The target is a bis(5'-nucleosyl)-tetraphosphatase (asymmetrical) from the Patescibacteria group, possibly one domain of the protein: MPVKKAAGIVVFHRGPGNKIEYLLLKHNQRYWNFPKGGIEKGEREVEAAKREVFEEAGIKDIDIKNGFREREKYFYKASRKYSEEFLDGKIVVKLVVFFLGEAKTKDVKISHEHEGYEWLDFKGSFERFGRNRFHNKSQAILKKADDFIFHRKRAVI

The starting design is a 63-residue minibinder: QIFEEEEGDGIVFPVDELLAALQSRRDLSPENKEKIVRLMKDFDDYDEEELVIFVQKLKKILQ

Predicted starting complex, target first:
Amino acid sequence: MPVKKAAGIVVFHRGPGNKIEYLLLKHNQRYWNFPKGGIEKGEREVEAAKREVFEEAGIKDIDIKNGFREREKYFYKASRKYSEEFLDGKIVVKLVVFFLGEAKTKDVKISHEHEGYEWLDFKGSFERFGRNRFHNKSQAILKKADDFIFHRKRAVI
Amino acid sequence: QIFEEEEGDGIVFPVDELLAALQSRRDLSPENKEKIVRLMKDFDDYDEEELVIFVQKLKKILQ
């Protein structure tokens, strides 16, 4: 497939006083992001997103919010040892679809493939994504999620 | 040039770095390099169907 699709969920928890916190996972030593992963054969986007949240964070009961579906896209190389290929194996376009979901608890069981996790409010999440080296599209997705939760309408542009 | 970081299933890099790398390739004609510039100019605007077409067009140019 010339385009690789992934799906994920901006997972949030609503606490006392309407305190909103987002689940961020530390992926290897390089960056923080939302739970996400590849879509398997025959799997719908939302099914893949829920499965990845369960696999990566151990959260099974997620309330998916209707009307939130946001995308990011970027280039990547699958590996430096990318020996195969049609583009001589070097370039992949990745499309990630994010849903928005409410977790009823903050209980997390990360997989052994992740280095850690945190629940952070908007400001903490925004600043943590600001440490990511390659781009701030996670900050854009976060902003859209926070605006959606608080029913803030965005300018079309 | 900073070493690119892995995201678990790949190394992420900005579109401008990809474009610059393709522009430096000696096996690409000036005509094909110009096609690549025009094709990548609108990358941020592509929807899912347009991304599939974009990748197909890019692969054809790079053959």

The site lies largely on the target's strands. It combines aromatic residues (Tyr31, Tyr74, Phe75, Tyr76), other nonpolar ones (Met1, Val3, Ile91, Val93, Leu95) and many basic ones (among them Lys5, Lys36, Arg69, Arg71, Lys73, Lys94). All structures and outcomes here come from computation, and none from experiment. The starting design cannot be placed on the target with confidence, and it serves as the running best until a step improves on it. Every change named is in the binder.

Does Leu18Met make a stronger binder, a weaker one, or no difference?

A stronger one, by prediction, and it becomes the running best. The binder now takes a definite position, with Met18 in its first helix lying against the target's Phe75 and Ile91. Methionine is as nonpolar as leucine but unbranched and more flexible, which may let it fit this patch more easily.

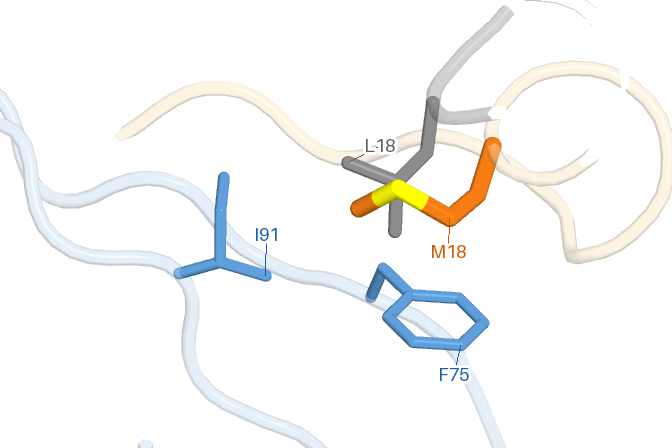
Leu18Met beside the target's Phe75 and Ile91, with the old side chain in gray, the new one in orange and target residues in blue. Dashes in these pictures mark polar contacts in a single prediction; a bond that most other predictions lack is treated as absent in the text.

Do Glu7Thr and Val55Leu help the binder stick to the target?

No, predicted binding gets worse, and both are dropped. Glu7, in the binder's opening loop, forms salt bridges with the target's Lys36 and Lys94 and hydrogen bonds with Tyr74 and Tyr76. Val55, in the third helix, rests on the target's Met1 and Val93. The variant has no reliable placement. Threonine lacks the charge to pair with lysine, and leucine may be too bulky, but either could be responsible.

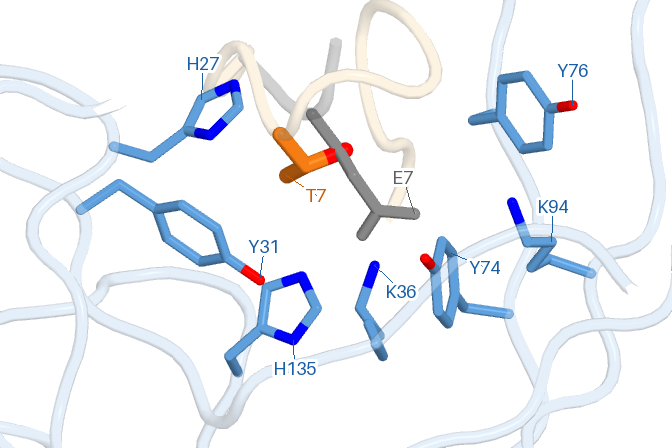
Glu7Thr among target residues including Lys36, Tyr74, Tyr76 and Lys94.

Would Met18Ile, Asp44Ala and Glu48Asp compromise the binder's hold?

Yes, the predicted hold is far weaker, so the running best stays. The model can no longer settle on a pose. Before the changes, Met18 covers the target's Phe75 and Ile91, Asp44 in the second helix has a backbone hydrogen bond with Lys73, and Glu48 in the third pairs with Lys5 and leans on Leu95. A branched residue at 18 or a shorter acid at 48 could spoil the fit, though the effects cannot be separated.

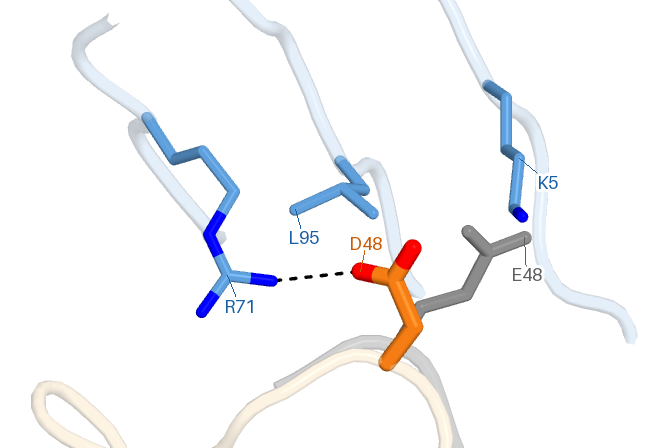
Glu48Asp near the target's Lys5, Arg71 and Leu95.

Do Leu51Ser and Lys59Asp cost anything in binding?

Yes, the computed loss is large, and neither is kept. Both sit in the third helix, where Leu51 nestles among the target's Val3, Lys73, Val93 and Leu95, while Lys59 only grazes Met1. The variant finds no dependable pose. Putting a small, polar serine into that mostly greasy hollow seems the likelier cause, although the charge reversal at 59 may contribute.

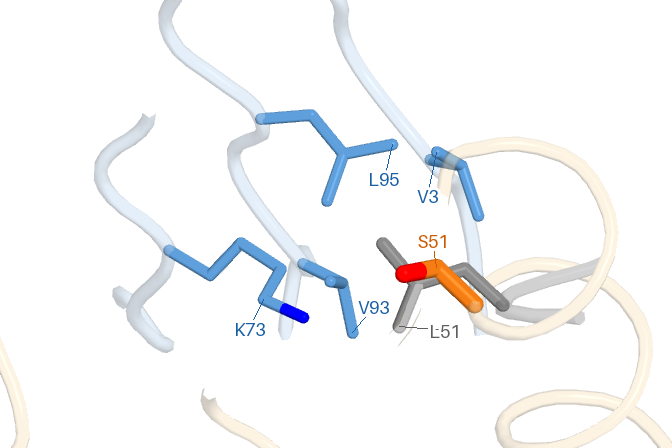
Leu51Ser with the target's Val3, Lys73, Val93 and Leu95.

Where do Phe3Met and Phe43Tyr fall: stronger, weaker or unchanged?

Weaker, in the prediction, and the running best stands. Phe3 merely brushes the target's Phe134, whereas Phe43, in the second helix, sits against Lys73, Phe75 and Val93. After the changes, the binder's position is uncertain. Tyrosine's hydroxyl may be unwelcome in those nonpolar surroundings, but this step does not test it alone.

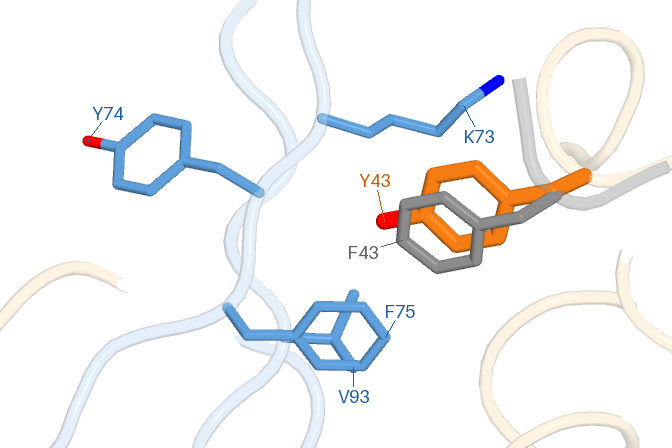
Phe43Tyr with the target's Lys73, Tyr74, Phe75 and Val93.

Would you expect Glu7Asp and Val55Ala to improve binding?

Yes, modelled binding improves, and both are carried forward. Asp7 keeps the salt bridge to the target's Lys36 and the hydrogen bond to Tyr74, and adds a bond to Tyr31, while giving up Lys94 and Tyr76. Ala55 still meets the target's Met1 but not Val93. A few contacts elsewhere also disappear, so the contacts do not readily explain the gain. Together with the threonine and leucine tried earlier, it hints that an acid at 7, a small residue at 55, or both are favorable.

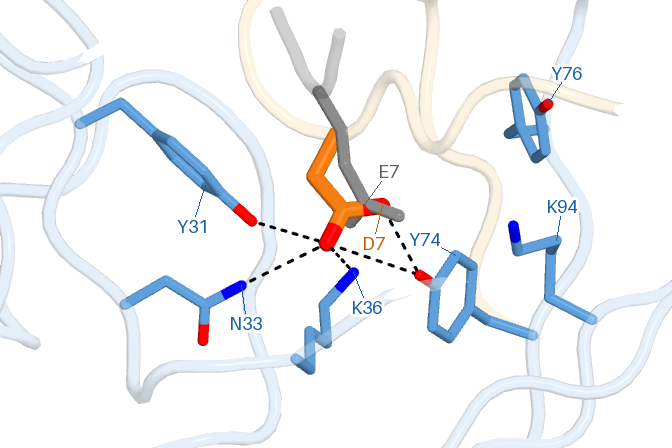
Glu7Asp among target residues including Tyr31, Lys36, Tyr74 and Lys94.

Are Phe3Leu, Glu5Asp and Ile11Val likely to loosen the hold?

Unlikely; the predicted hold stays about the same, and they are not adopted. Position 3 has no lasting contact either way, Asp5 gains a hydrogen bond to the target's Tyr74, and Val11 preserves the backbone pairing with Lys77. Binder residues 45 to 47 pick up polar contacts with the target's Arg69 and Arg71, while Phe43 leaves Tyr74 and Glu48 leaves Leu95. The gains and losses may cancel.

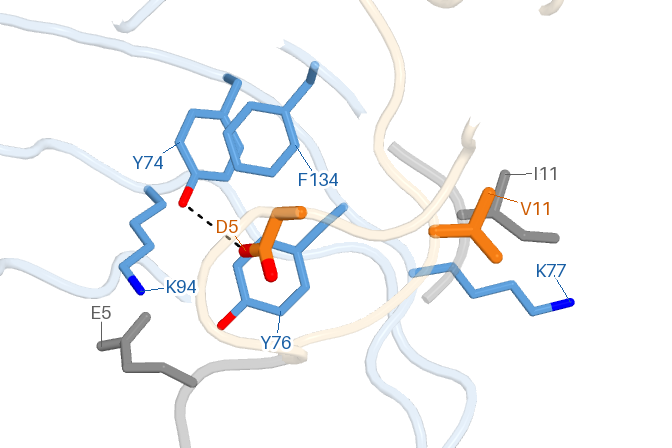
Glu5Asp and Ile11Val near target residues including Tyr74, Tyr76 and Lys77.

Is there a price in binding for Asp7Glu and Val15Ala?

No, they bring a predicted gain and enter the running best. The restored Glu7 holds the target's Lys36 and Tyr74 but lets go of Tyr31. Ala15, in the first helix, only skims Phe75, which valine pressed against, and the binder's Leu51 regains contact with the target's Val3. A smaller residue at 15 might let the helices seat better, though neither change can claim the credit alone.

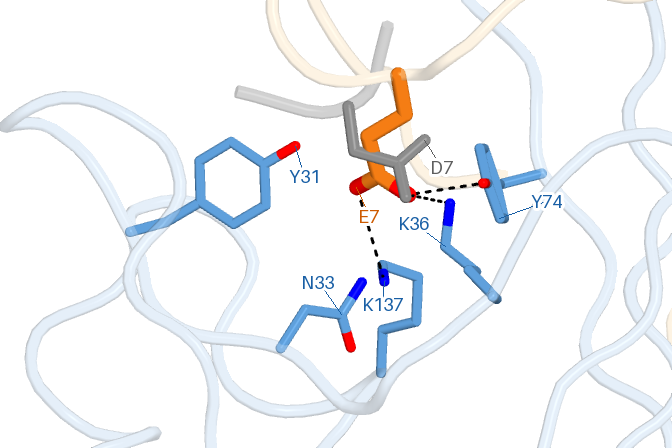
Asp7Glu near target residues including Tyr31, Lys36 and Tyr74.

Do Phe13Leu and Lys59Leu strengthen binding, weaken it, or leave it alone?

They are predicted to weaken it, and are set aside. Residue 13, in the opening loop, keeps its backbone pairing with the target's Phe75, but leucine loses the side-chain contact that phenylalanine makes there. Leu59 is as marginal at the target's Met1 as lysine is, and the binder's Phe43 slips off Tyr74. Thinner packing around these aromatic rings may be the cost in this combination.

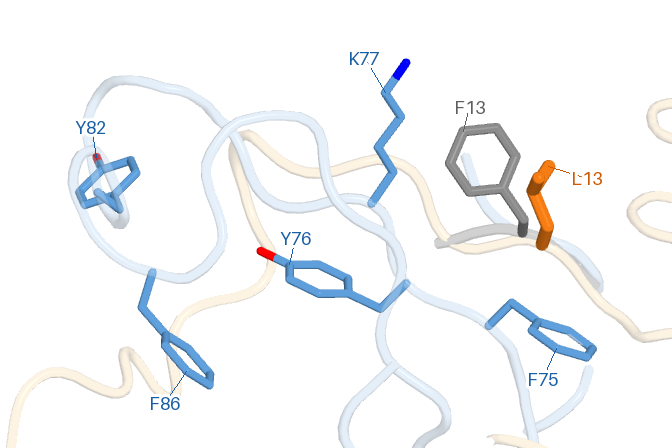
Phe13Leu near target residues including Phe75, Tyr76 and Lys77.

Does the binder stick better with Ala21Ile and Phe43Ile?

No, computed binding stays roughly where it was, and so does the running best. Position 21 makes no persistent contact with either side chain. Ile43 retains the backbone hydrogen bond to the target's Lys73 and still touches Phe75, but no longer packs with Lys73, Tyr74 or Val93. The binder shifts, losing the target's Leu95 while residues 45 to 47 engage Arg69 and Arg71, which may compensate. A nonpolar residue without a ring appears tolerable at 43.

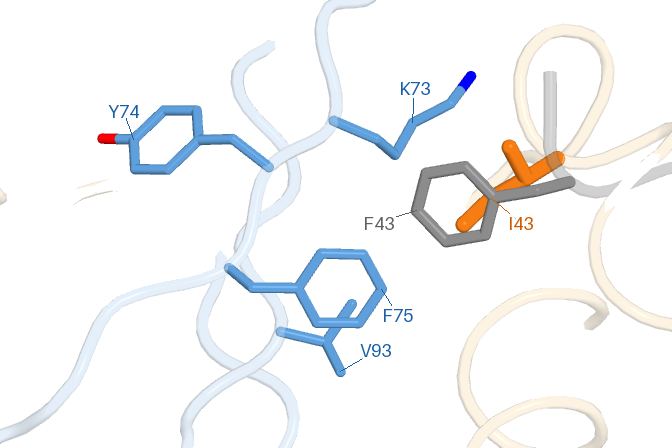
Phe43Ile with the target's Lys73, Tyr74, Phe75 and Val93.

Might Glu5Tyr, Asp9Phe and Ile11Phe undermine the hold?

Probably not; the hold is predicted to tighten, and all three are kept. In the opening loop, Glu5 and Asp9 hardly reach the target, whereas Tyr5 lies against its His27 and Tyr82, and Phe9 against Arg30. Phe11 maintains the backbone pairing with Lys77. Broad rings can stack on aromatic and arginine side chains, a plausible source of the gain. The pose also moves, giving Asp45 and Tyr46 backbone hydrogen bonds with the target's Arg71 but bringing Asp47 near the like-charged Glu45.

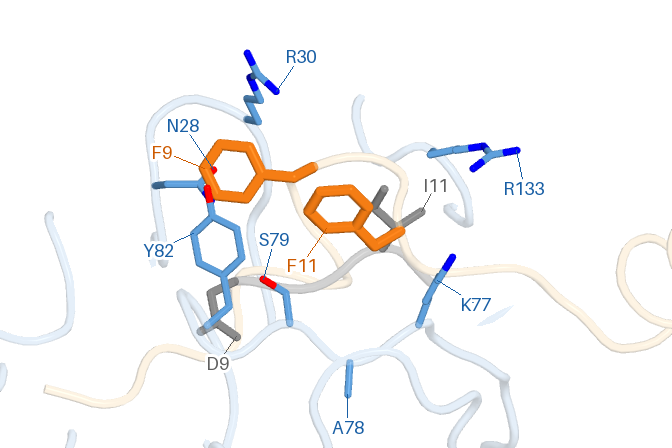
Ile11Phe and Asp9Phe near target residues including Arg30, Lys77 and Tyr82.

Is any binding sacrificed with Phe9Asn and Lys59Leu?

Yes, a great deal according to the model, and both are discarded. No trustworthy pose remains. Small, polar asparagine cannot offer the target's Arg30 the flat face that Phe9 does, a reasonable explanation given how lightly Lys59 touches the target's Met1. Still, Lys59Leu has appeared in a losing step before and may matter too.

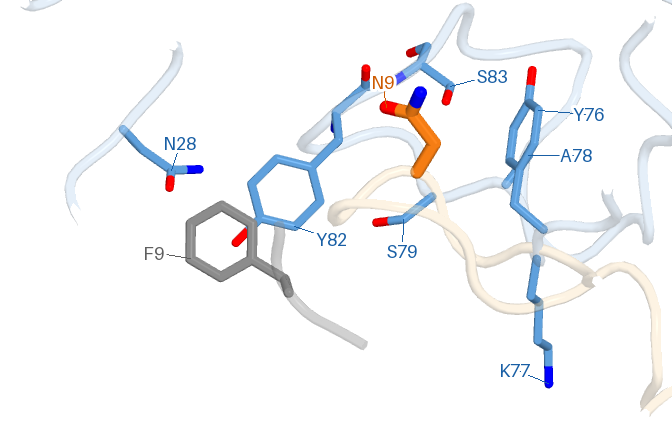
Phe9Asn near target residues including Asn28, Tyr76 and Tyr82.

How should Phe9Asn with Phe13Leu be classed: stronger, weaker or no different?

Weaker, as computed, leaving the running best in place. In a shifted pose, Asn9 meets the target's Tyr82 instead of Arg30. Leu13 keeps its backbone pairing and side-chain contact with Phe75 but misses Tyr76 and Ile91, and the binder's Leu51 trades the target's Val3 for Leu95. Both steps containing Asn9 fare poorly, which supports a ring at 9 without isolating its effect.

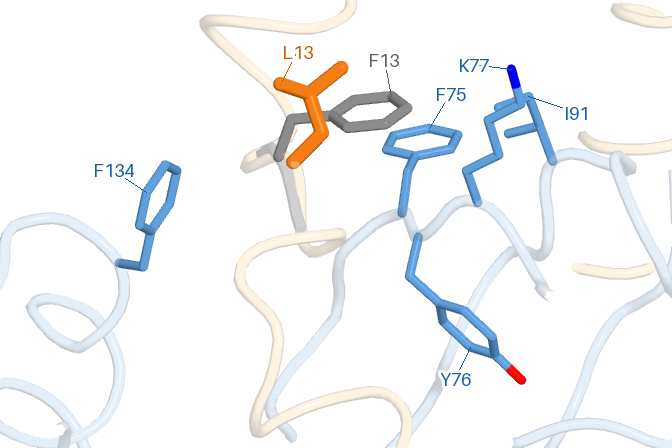
Phe13Leu near target residues including Phe75, Tyr76 and Ile91.

Can Gln1Tyr and Glu17Val improve the binder's grip?

No, the expected grip worsens, and neither is retained. Position 1 stays clear of the target, and Val17, in the first helix, loses glutamate's faint contact with the target's Phe134. The damage may be indirect: the binder moves, Glu7 loses its salt bridge to the target's Lys36, and Asp45 loses its bond with Arg71. Glu48 also replaces Asp47 as the acid close to the target's Glu45.

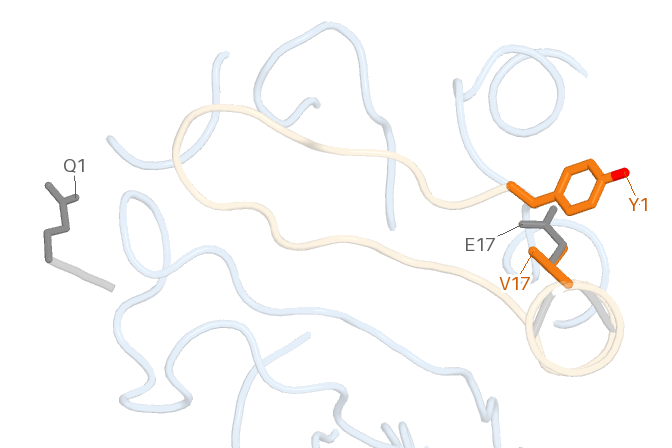
Gln1Tyr and Glu17Val, with no target residue near enough to be drawn.

Would Phe13Leu and Met40Phe put the hold at risk?

It seems not; the modelled hold tightens, and this becomes the running best. Leu13 keeps only its backbone pairing with the target's Phe75, shedding side-chain contacts with Phe75, Tyr76 and Ile91. Phe40, in the second helix, rests on Phe75 as methionine did. The binder's Glu6 gains contact with the target's Tyr74, while Glu7 releases Lys36. Since Phe13Leu loses in its other pairings, the new ring at 40 may make up for the one removed at 13, but neither is tested singly.

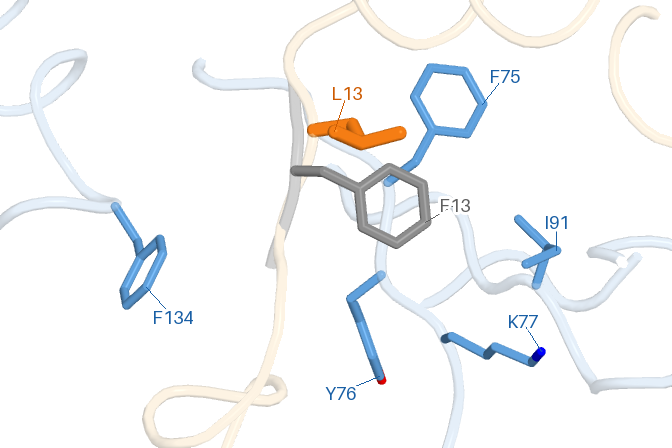
Phe13Leu near target residues including Phe75, Lys77 and Ile91.

Do Gln1Met and Glu4Val take anything away from binding?

Yes, predicted binding falls, and both are rejected. Position 1 again has no regular partner. Glu4 forms a salt bridge with the target's Lys94 and a backbone hydrogen bond with Tyr31, whereas Val4 touches Phe134 instead. The pose shifts and the binder's Glu6 comes away from Tyr74. The nonpolar contact apparently cannot replace the charged anchor.

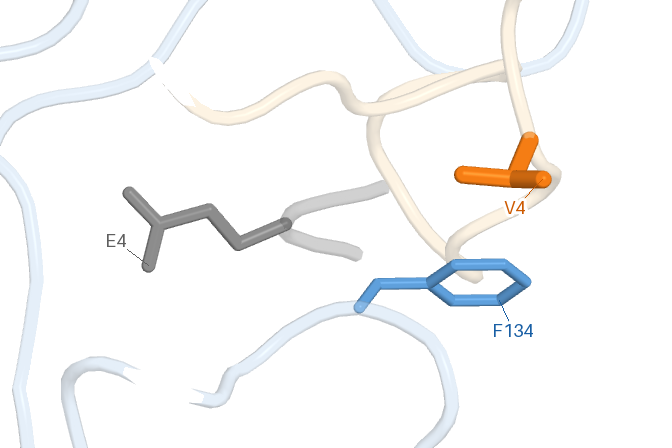
Glu4Val beside the target's Phe134.

Does Phe43His give a stronger binder, a weaker one, or much the same?

A far weaker one is predicted, and the running best is unchanged. Phe43 fits against the target's Lys73, Phe75 and Val93, with a backbone hydrogen bond to Lys73; with histidine, the binder cannot be confidently placed. This change comes alone, so the loss belongs to it. With isoleucine tolerated and tyrosine part of a losing pair, nonpolar character seems to matter more here than a ring.

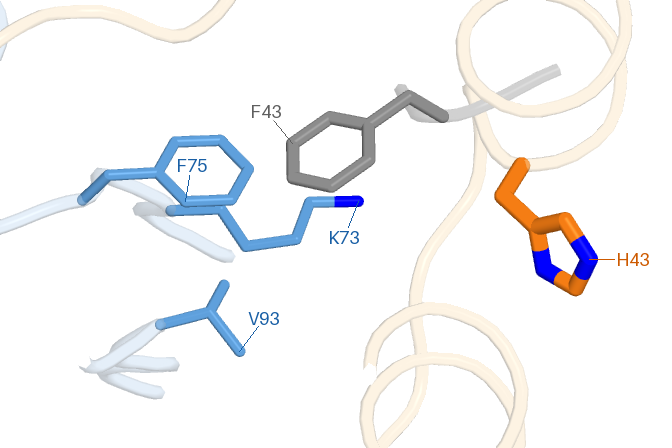
Phe43His with the target's Lys73, Phe75 and Val93.

The best design overall comes from the step pairing Phe13Leu with Met40Phe. It also carries Glu5Tyr, Asp9Phe, Ile11Phe, Val15Ala, Leu18Met and Val55Ala, with position 7 back at glutamate. It is predicted to bind far better than the start, with a confidently modelled interface.

Its sequence is: QIFEYEEGFGFVLPADEMLAALQSRRDLSPENKEKIVRLFKDFDDYDEEELVIFAQKLKKILQ

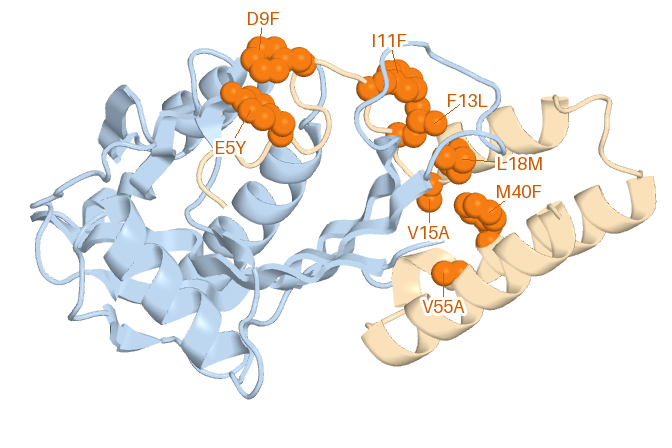
The whole final complex, with the target in pale blue, the binder in pale orange and side chains that differ from the start as orange spheres.

The predictions favor a binder that surrounds the target's Phe75 with nonpolar side chains: Met18, Phe40, Phe43 and Phe54. The evidence is clearest for Met18 and Phe43, each tested by a single change. The third helix extends this surface, with Leu51 and Val52 on the target's Val3, and a small Ala55 and Leu58 on Met1. Backbone hydrogen bonds tie binder residue 13 to the target's Phe75, and residues 43 to 46 to Arg71 and Lys73.

Around that core, the models favor acids facing the target's basic residues: Glu4 at Lys94, Glu6 at Lys36 and Lys94, Asp47 at Arg69 and Arg71 (despite the nearby target Glu45), and Glu48 at Lys5. They also favor a ring at binder position 9, against the target's Arg30. What they suggest avoiding is a polar side chain at 43 and, less certainly because those changes come in groups, a small polar residue at 9 or 51, extra bulk at 55, or loss of the acid at 4.